# Substitutions in a helical minibinder against a BLUF domain-containing protein

The surface covered by the binder on its target, a BLUF domain-containing protein, centred on a helix bearing leucine and isoleucine side chains alongside aspartates and an arginine. Next to this lay a tryptophan-containing loop and the C-terminal end of the target chain. The binder, 70 residues long, laid two helices across this surface. All structures and binding outcomes described here were computed, and none was measured.

Target sequence: MSLFRIVYVSDAVGDAGVGLLPLIDIIGASDRNNRRDHVTGVLMRHDGRFFQAIEGARVDLDRLLGRLRADRRHTNIRILADLVIDQRLFPGWAMAQMDASPGLERLLSEGLDHPSASASADRIVSEASRSLAAVS

Starting binder sequence: NKKKRKIKAIQKQLEIYISMKKEIEEMIKEAEEKDDDDDDNKKYLKQLKKDRKFLERIIKRLEKKLKKLQ

This is the structural model for those sequences.
Amino acid sequence: MSLFRIVYVSDAVGDAGVGLLPLIDIIGASDRNNRRDHVTGVLMRHDGRFFQAIEGARVDLDRLLGRLRADRRHTNIRILADLVIDQRLFPGWAMAQMDASPGLERLLSEGLDHPSASASADRIVSEASRSLAAVS
Amino acid sequence: NKKKRKIKAIQKQLEIYISMKKEIEEMIKEAEEKDDDDDDNKKYLKQLKKDRKFLERIIKRLEKKLKKLQ
């Protein structure tokens, strides 16, 4: 089966953008569901927004994206990438939590409609993978 | 060396989750000092304890991963 990666940004709703408990709830649900479905990925939260990369089989990612679209803790999901991939960038990480990188800060300040947004997202994801030493 | 980078990455993740757990433990202590008859506080405390349990599981998982590398 082919592997895919989806990368998106969303706007956090209310306390989900800053609060400890909403973040732990998101991480906990993701850890359980993603381990079950063999999904791997990374989550960053910055300035009231989420940046997430998720990797897995098409059916599992589509189902997860359906749940994400129904999740009231965020809104305005913007897909920056939906790619066929040969290898995971986050093997062994059901949902790695990371601080926002300077690249993410720049992406969010320049705007998601900017022509470079997709390329910026790819660089952010690659940098995150290296920082976690996720691949050899 | 790749092994040393992996160890540092896991240690950094561990620090994050341990810090979250410490904050949750303080919130539990505060919630336990409140009136037992407050249904909202009971729900809050139950959720805090659930979150603590999750953090304990992920910390233990990362500690096991770290031990295999050392």
């Amino acid at each position: 089966m082919s592997l895919f990666r989806i990368v998106y940004v969303s706007d956090a709703v209310g306390d989900a953008g800053v609060g400890l408990l909403p973040l732990i709830d998101i991480i906990g649900a993701s850890d359980r569901n993603n381990r079950r479905d063999h999904v791997t990925g990374v989550l960053m939260r910055h300035d009231g927004r989420f940046f997430q990369a998720i990797e897995g089989a098409r059916v599992d990612l589509d189902r997860l994206l359906g749940r994400l679209r129904a999740d009231r803790r965020h809104t305005n999901i913007r897909i920056l990438a939906d790619l066929v991939i040969d290898q995971r960038l986050f093997p062994g990480w059901a949902m790695a939590q990371m601080d926002a990188s300077p690249g993410l800060e720049r992406l969010l300040s320049e705007g998601l409609d900017h022509p470079s947004a997709s390329a910026s997202a790819d660089r952010i994801v690659s940098e995150a993978s290296r920082s976690l030493a996720a691949v050899s | 060396n790749k092994k040393k980078r992996k160890i540092k990455a896991i240690q950094k993740q561990l620090e994050i989750y341990i810090s979250m757990k410490k904050e949750i433990e303080e919130m539990i202590k505060e919630a336990e000092e409140k009136d037992d008859d407050d249904d909202d506080n009971k729900k809050y405390l139950k959720q805090l304890k659930k979150d603590r349990k999750f953090l304990e599981r992920i910390i233990k998982r990362l500690e096991k991963k770290l031990k295999k590398l050392q």

Each variant was made from the running best, initially the starting design, and compared with it. All substitutions were in the binder.

## The binder's C-terminus and the patch around target Leu20 and Leu21

The first variant carried Lys68Arg, near the end of helix 2, where the lysine had no persistent contact with the target. Relative to the running best, predicted affinity was neither raised nor lowered, and the starting design was retained. The arginine also stayed clear of the target, consistent with a conservative exchange outside the interface. Elsewhere, target Ile24 lost its contact with binder Met20 and gained one with binder Phe54.

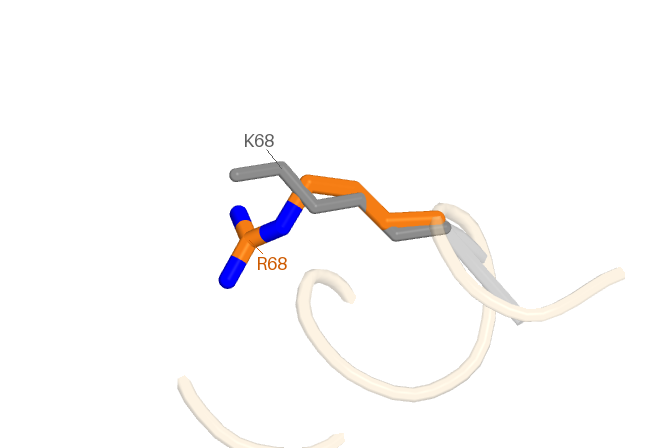
Lys68Arg, with the old side chain in gray and the new one in orange; target residues, blue in close-ups, were too distant to be drawn here. Each close-up shows one of several predicted models, with close polar atoms joined by dashes; the discussion ignores those that don't recur across predictions.

Ala9Leu, Glu23Tyr and Leu55Ala were introduced together. In helix 1, Ala9 had rested on target Leu132 and Glu23 on target Leu20, while Leu55 in helix 2 had grazed target Ile24. One would expect this variant, from the prediction, to bind far more weakly than the running best, and it was discarded. It could not be placed reliably on the target, so its contacts were unknown. Crowding by the larger residues and loss of the leucine's bulk were both possible causes.

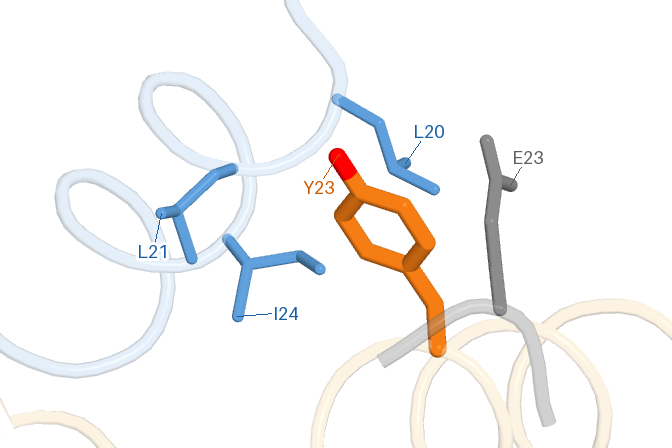
The Glu23Tyr substitution, shown with target Leu20, Leu21 and Ile24.

Ile24Val shortened a helix 1 side chain that had lain against target Leu20 and Ile24. The substitution merited a look because it improved predicted binding, and the variant became the running best. The valine made only glancing contact with target Leu20, Leu21 and Ile24. A smaller hydrophobic residue may have fitted this patch with less strain, although the contacts alone did not explain the gain.

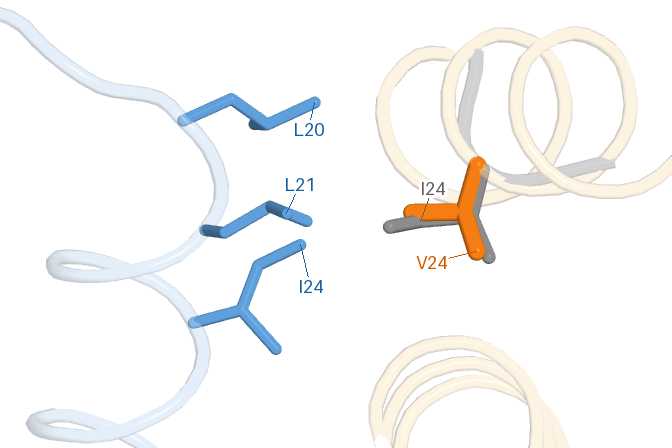
Binder Ile24Val, shown with target Leu20, Leu21 and Ile24.

Met27Lys, about a turn further along helix 1, replaced a methionine that had leaned on target Leu21. Predicted binding by this variant trailed that of the running best, and methionine was kept. The lysine still reached target Leu21, so the penalty probably came from placing a charged group beside a nonpolar surface.

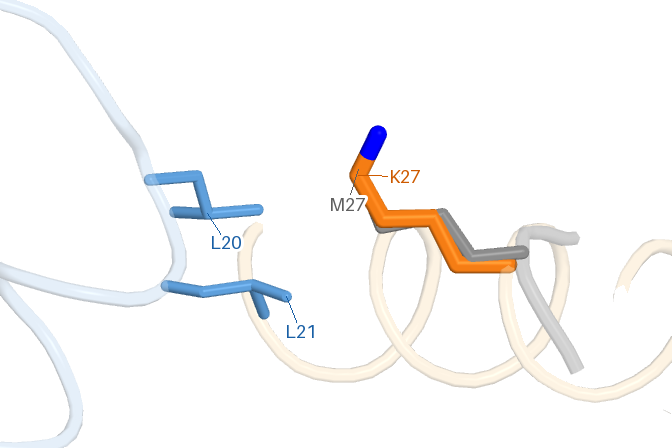
Met27Lys, shown with target Leu20 and Leu21.

## The target's Trp93 loop, Asp25 and Leu132

Gln13Asn removed a methylene from a helix 1 residue that had contacted target Trp93 and hydrogen-bonded to the backbone of target Gln97. The substitution was a predicted loss for binding and was not adopted. Asparagine preserved both interactions, leaving no obvious cause. Its shorter reach may have allowed them only with poorer geometry.

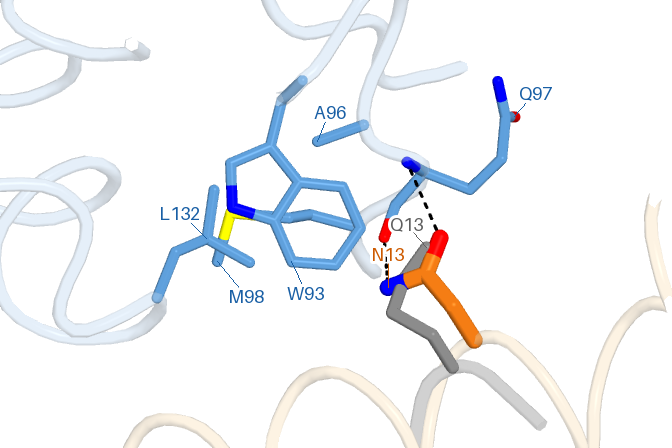
Gln13Asn, shown with target Trp93, Ala96, Gln97, Met98 and Leu132.

Gln47His changed a helix 2 glutamine that had no stable target contact in the running best. The binder bearing it was predicted to engage the target more tightly, and it became the running best, now carrying Ile24Val and Gln47His. The histidine lay against target Leu21 and Asp25 and formed a hydrogen bond to the aspartate, while binder Tyr44 regained contact with target Leu21. The imidazole ring plausibly suited this boundary by offering a flat face to the leucine and a hydrogen-bond donor to the carboxylate.

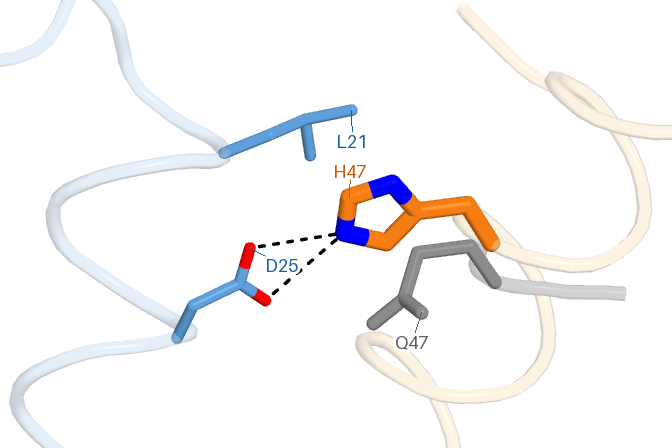
Gln47His, shown with target Leu21 and Asp25.

Ala9Gly deleted the helix 1 methyl group that had touched target Leu132. Computed affinity was neither higher nor lower than that of the running best, and alanine stayed. Glycine only brushed target Trp93 and Leu132, while binder Leu62 came into contact with the tryptophan. Either the methyl contributed little or the new contact offset its loss.

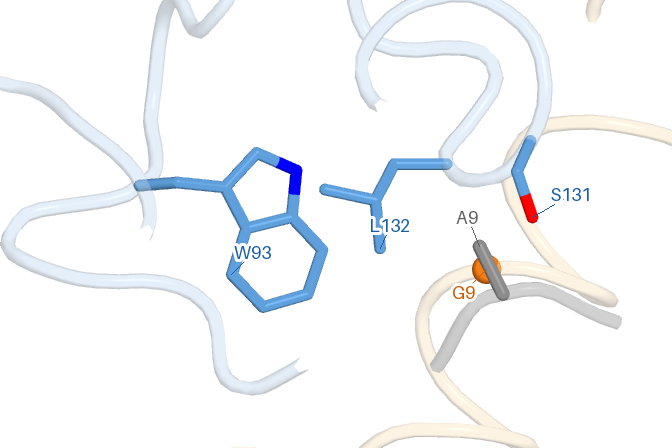
Ala9Gly, shown with target Trp93, Ser131 and Leu132.

## The Leu20 edge of the target and the binder's connecting loop

Glu23Gln neutralised the helix 1 glutamate that had rested on target Leu20. This variant would be expected to bind about as tightly as the running best, which was left unchanged. Glutamine kept the contact with the leucine, suggesting that it depended on the aliphatic stem common to both side chains and little on charge.

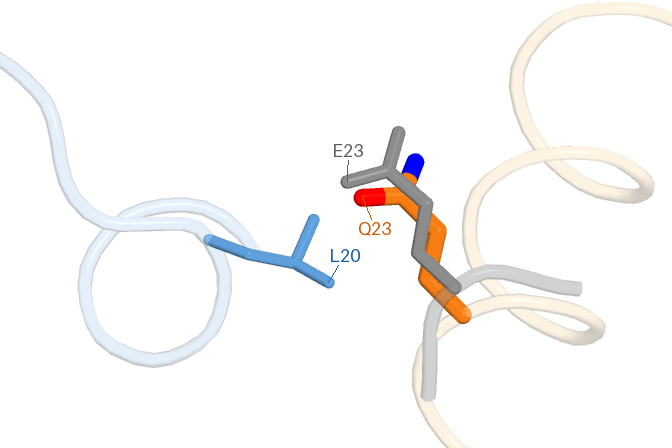
Glu23Gln, shown with target Leu20.

Asp38Ser fell in the acidic loop between the binder's helices, where the aspartate had made no lasting contact with the target. It was informative in that it did not move predicted binding, and it was not carried forward. Serine likewise found no partner on the target, which probably explained the lack of effect.

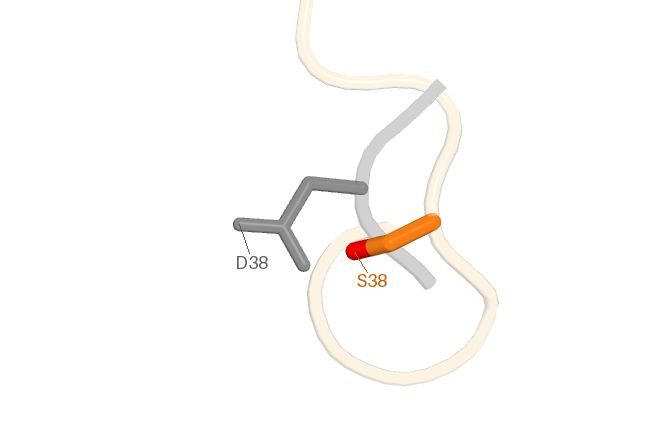
Asp38Ser, with no target residue near enough to be drawn.

## The helix face around target Ile24 and the target's C-terminus

Asp51His replaced a helix 2 aspartate that had touched target Leu21 and Ile24 while sitting near the like charge of target Asp25. Modelled binding fell short of that of the running best, and the substitution was rejected. The histidine retained the nonpolar contacts and also met target Asp25, forming a hydrogen bond. Binder Met27 gained contact with target Leu21, but binder His47 lost it, and binder Gln13 and Met20 no longer lay against target Gln97 and Leu23, respectively. A second ring one turn from His47 may have crowded the site, at a cost greater than the benefit of removing the repulsion.

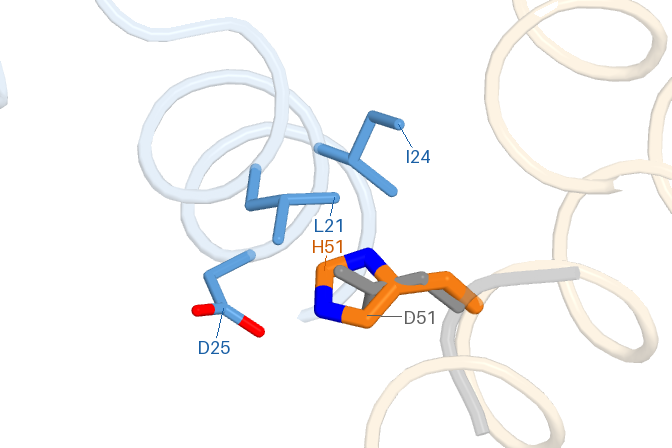
Asp51His, shown with target Leu21, Ile24 and Asp25.

The next variant combined Lys2Leu, Phe54Leu and Leu55Tyr. Lys2, at the start of helix 1, had just reached target Ser136. In helix 2, Phe54 had spanned target Ile24, Ile27, Gly28 and Asp31, and Leu55 had abutted target Ile24. The combination was a large predicted loss for binding and was dropped. No dependable bound arrangement emerged. Removing an aromatic ring from the space over target Gly28, or forcing in a tyrosine next to it, could have spoiled the fit, but this variant did not separate the three substitutions.

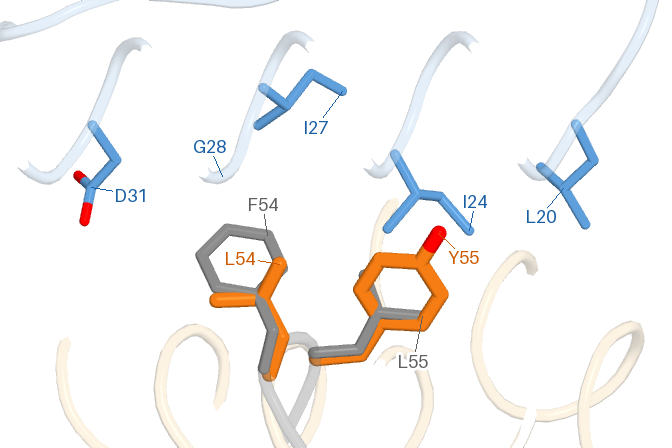
Phe54Leu and Leu55Tyr, with the variant superimposed on the earlier design's pose, shown with target Leu20, Ile24, Ile27, Gly28 and Asp31.

Lys2Leu was then made alone, again replacing the lysine that had skimmed target Ser136. The binder bearing it was predicted to engage the target about as tightly as the running best did, and lysine was retained. The leucine settled more fully against the serine, to no evident benefit. This pointed to Phe54Leu, Leu55Tyr or both as the likely source of the preceding loss.

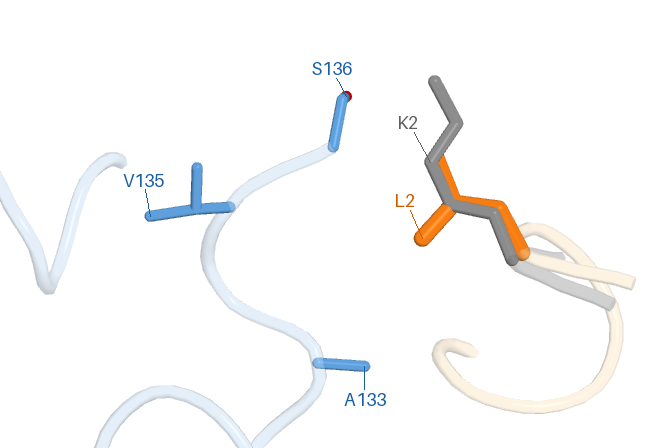
Lys2Leu, shown with target Ala133, Val135 and Ser136.

Met20Leu, His47Arg and Asp51Ser were made together. Met20 in helix 1 had fitted among target Leu20, Leu23, Ile24 and Ile27. His47 had bridged target Leu21 and Asp25, and Asp51 had touched target Leu21 and Ile24. Relative to the running best, predicted affinity was greatly lowered, and the variant was set aside. Of the methionine's partners, the new leucine kept only target Leu20. Binder Arg47 contacted target Leu21 and formed a salt bridge with target Asp25, and binder Ser51 touched target Ile24. The branched leucine may have lacked the reach of methionine, although no substitution could be blamed individually.

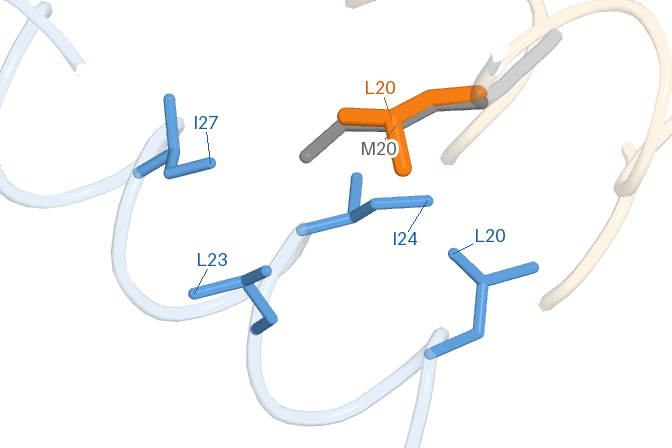
Binder Met20Leu, shown with target Leu20, Leu23, Ile24 and Ile27.

## Between the target helix and the Trp93 loop

Tyr17Ser exchanged a helix 1 tyrosine that had lain against both Ile27 in the target helix and Gln97 in the target loop. On the prediction, this variant would bind more weakly than the running best, and tyrosine was kept. Serine made no sustained target contact. Binder Ile10 also parted from target Trp93, and binder Gln13 and Ile16 lost their packing against target Gln97. Binder Met27 and Leu62 picked up target Leu21 and Trp93, respectively, while binder Arg57 approached the like charge of target Arg32. The ring thus appeared to fill the space between helix and loop and to help seat its neighbours.

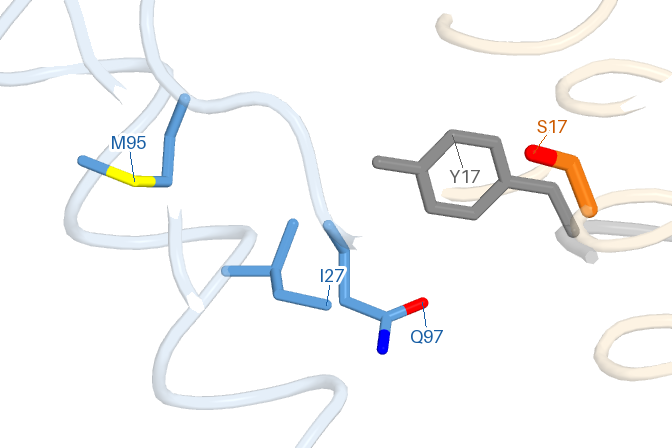
Tyr17Ser, shown with target Ile27, Met95 and Gln97.

Ile58Lys altered a helix 2 isoleucine that had made only marginal contact with target Asp31. It was a large loss for predicted binding and was not retained. The lysine formed a salt bridge with that aspartate but also came near the positive charge of target Arg35. Packing of binder Ile10 against target Trp93, and of binder Gln13 and Ile16 against target Gln97, was again lost. Repulsion, the cost of partly burying a charge and the disturbance of helix 1 probably outweighed the salt bridge.

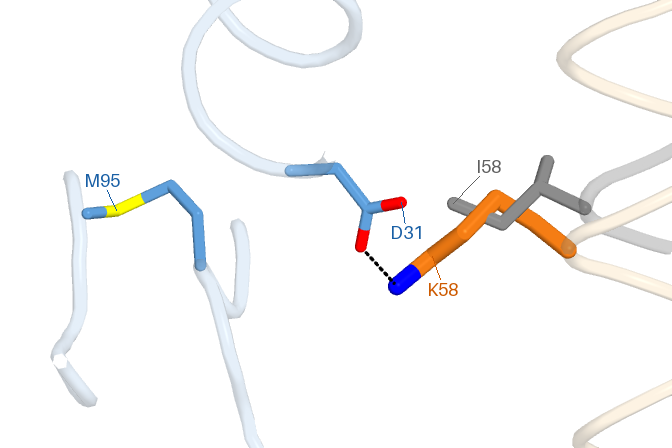
Ile58Lys, shown with target Asp31 and Met95.

## The flanks at target Asp25, Leu20 and Trp93

Lys49Tyr, Asp51Ser and Lys67Ala were combined in helix 2. Neither lysine had been in consistent contact with the target, whereas Asp51 had sat against target Leu21 and Ile24, close to target Asp25. Predicted binding surpassed that of the running best, and all three substitutions were carried forward. Binder Ser51 touched target Ile24, Tyr49 and Ala67 stayed off the target, and binder Met20 lost its contact with target Ile24. Relief of the repulsion between aspartates, without the bulk of histidine, was a plausible explanation. However, Asp51Ser was never tested alone and had also appeared in a much poorer combination, so the lysine replacements may have contributed.

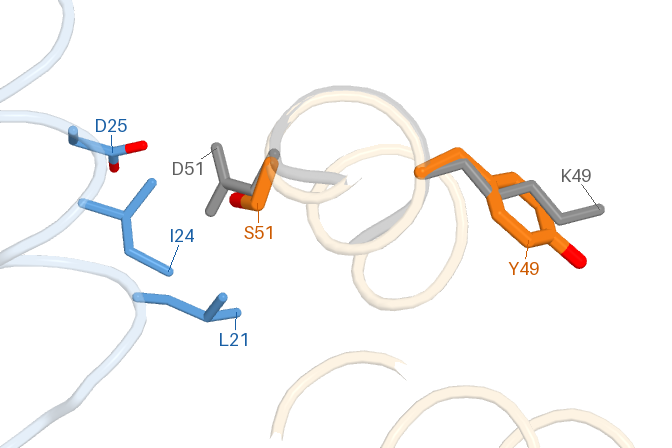
Asp51Ser and Lys49Tyr, shown with target Leu21, Ile24 and Asp25.

Glu23Gln was made again in this new background, where the glutamate still rested on target Leu20. It was binding-neutral in the prediction and was not adopted. Glutamine held the same contact, supporting the inference that the negative charge mattered little here.

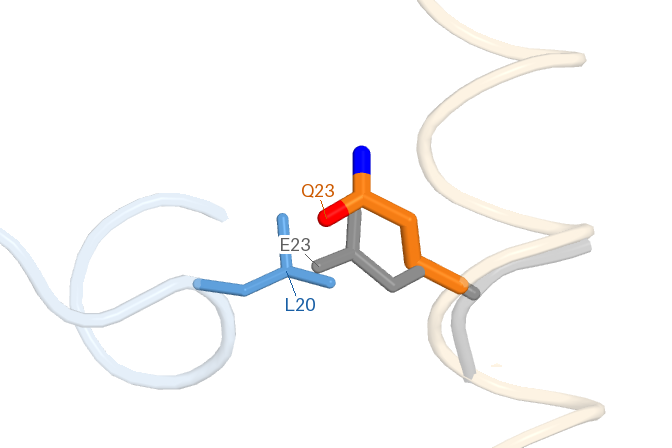
Glu23Gln, shown beside target Leu20.

Ile10Val trimmed a helix 1 isoleucine that had lain against target Trp93. The binder bearing it was modelled to engage the target about as tightly as the running best did, and isoleucine remained. Valine still reached the tryptophan, so either branched hydrophobic residue seemed sufficient.

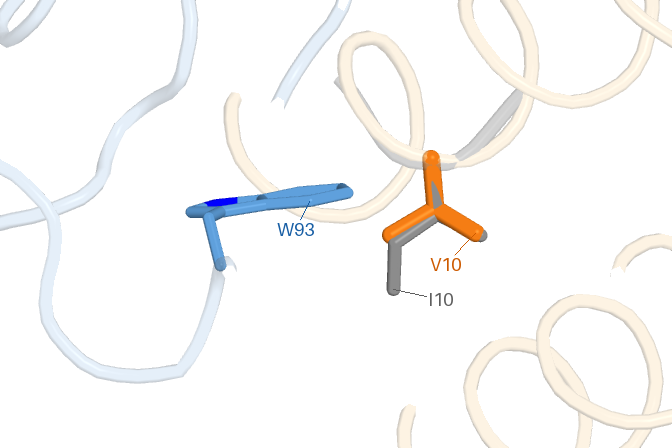
Ile10Val, shown with target Trp93.

## The interface as a whole

The best design overall carried Ile24Val, Gln47His, Lys49Tyr, Asp51Ser and Lys67Ala. It was predicted to bind far better than the starting design, and its interface was modelled with confidence.

Final binder sequence: NKKKRKIKAIQKQLEIYISMKKEVEEMIKEAEEKDDDDDDNKKYLKHLYKSRKFLERIIKRLEKKLAKLQ

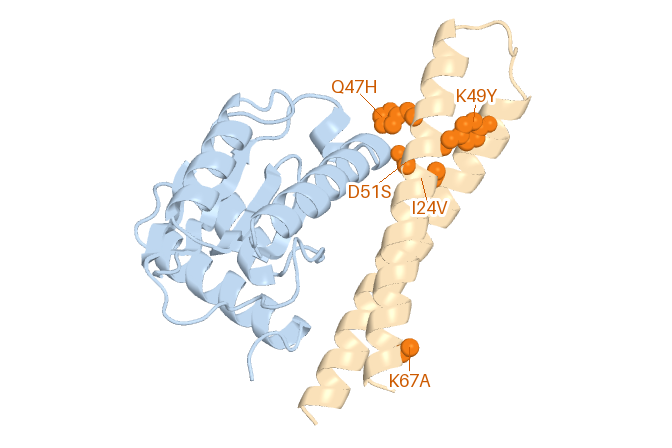
The final complex, with the target in pale blue, the binder in pale orange and the side chains that differ from the starting design as orange spheres.

The predictions favoured a binder that covered the nonpolar face of the target helix with hydrophobic side chains of fitting size. Valine was preferred to isoleucine at binder position 24, and methionine to lysine at position 27. Binder Met20, Phe54 and Leu55 also covered this face and appeared worth preserving, although they were changed only in combinations. Toward the target's Trp93 loop, the favoured binder residues were a glutamine at position 13, hydrogen-bonded to the backbone of target Gln97, a large aromatic tyrosine at 17, and either isoleucine or valine at 10.

Beside target Asp25, the predictions favoured histidine at binder position 47 and, less certainly, a small neutral residue at 51. The single substitutions at binder positions 2, 9, 23, 38 and 68 made little difference. The changes to avoid were shortening binder residues 13 or 17, adding a second histidine at 51, and replacing the hydrophobic residues at 27 or 58 with lysine. A new hydrogen bond or salt bridge did not improve predicted binding in variants that also lost the surrounding packing.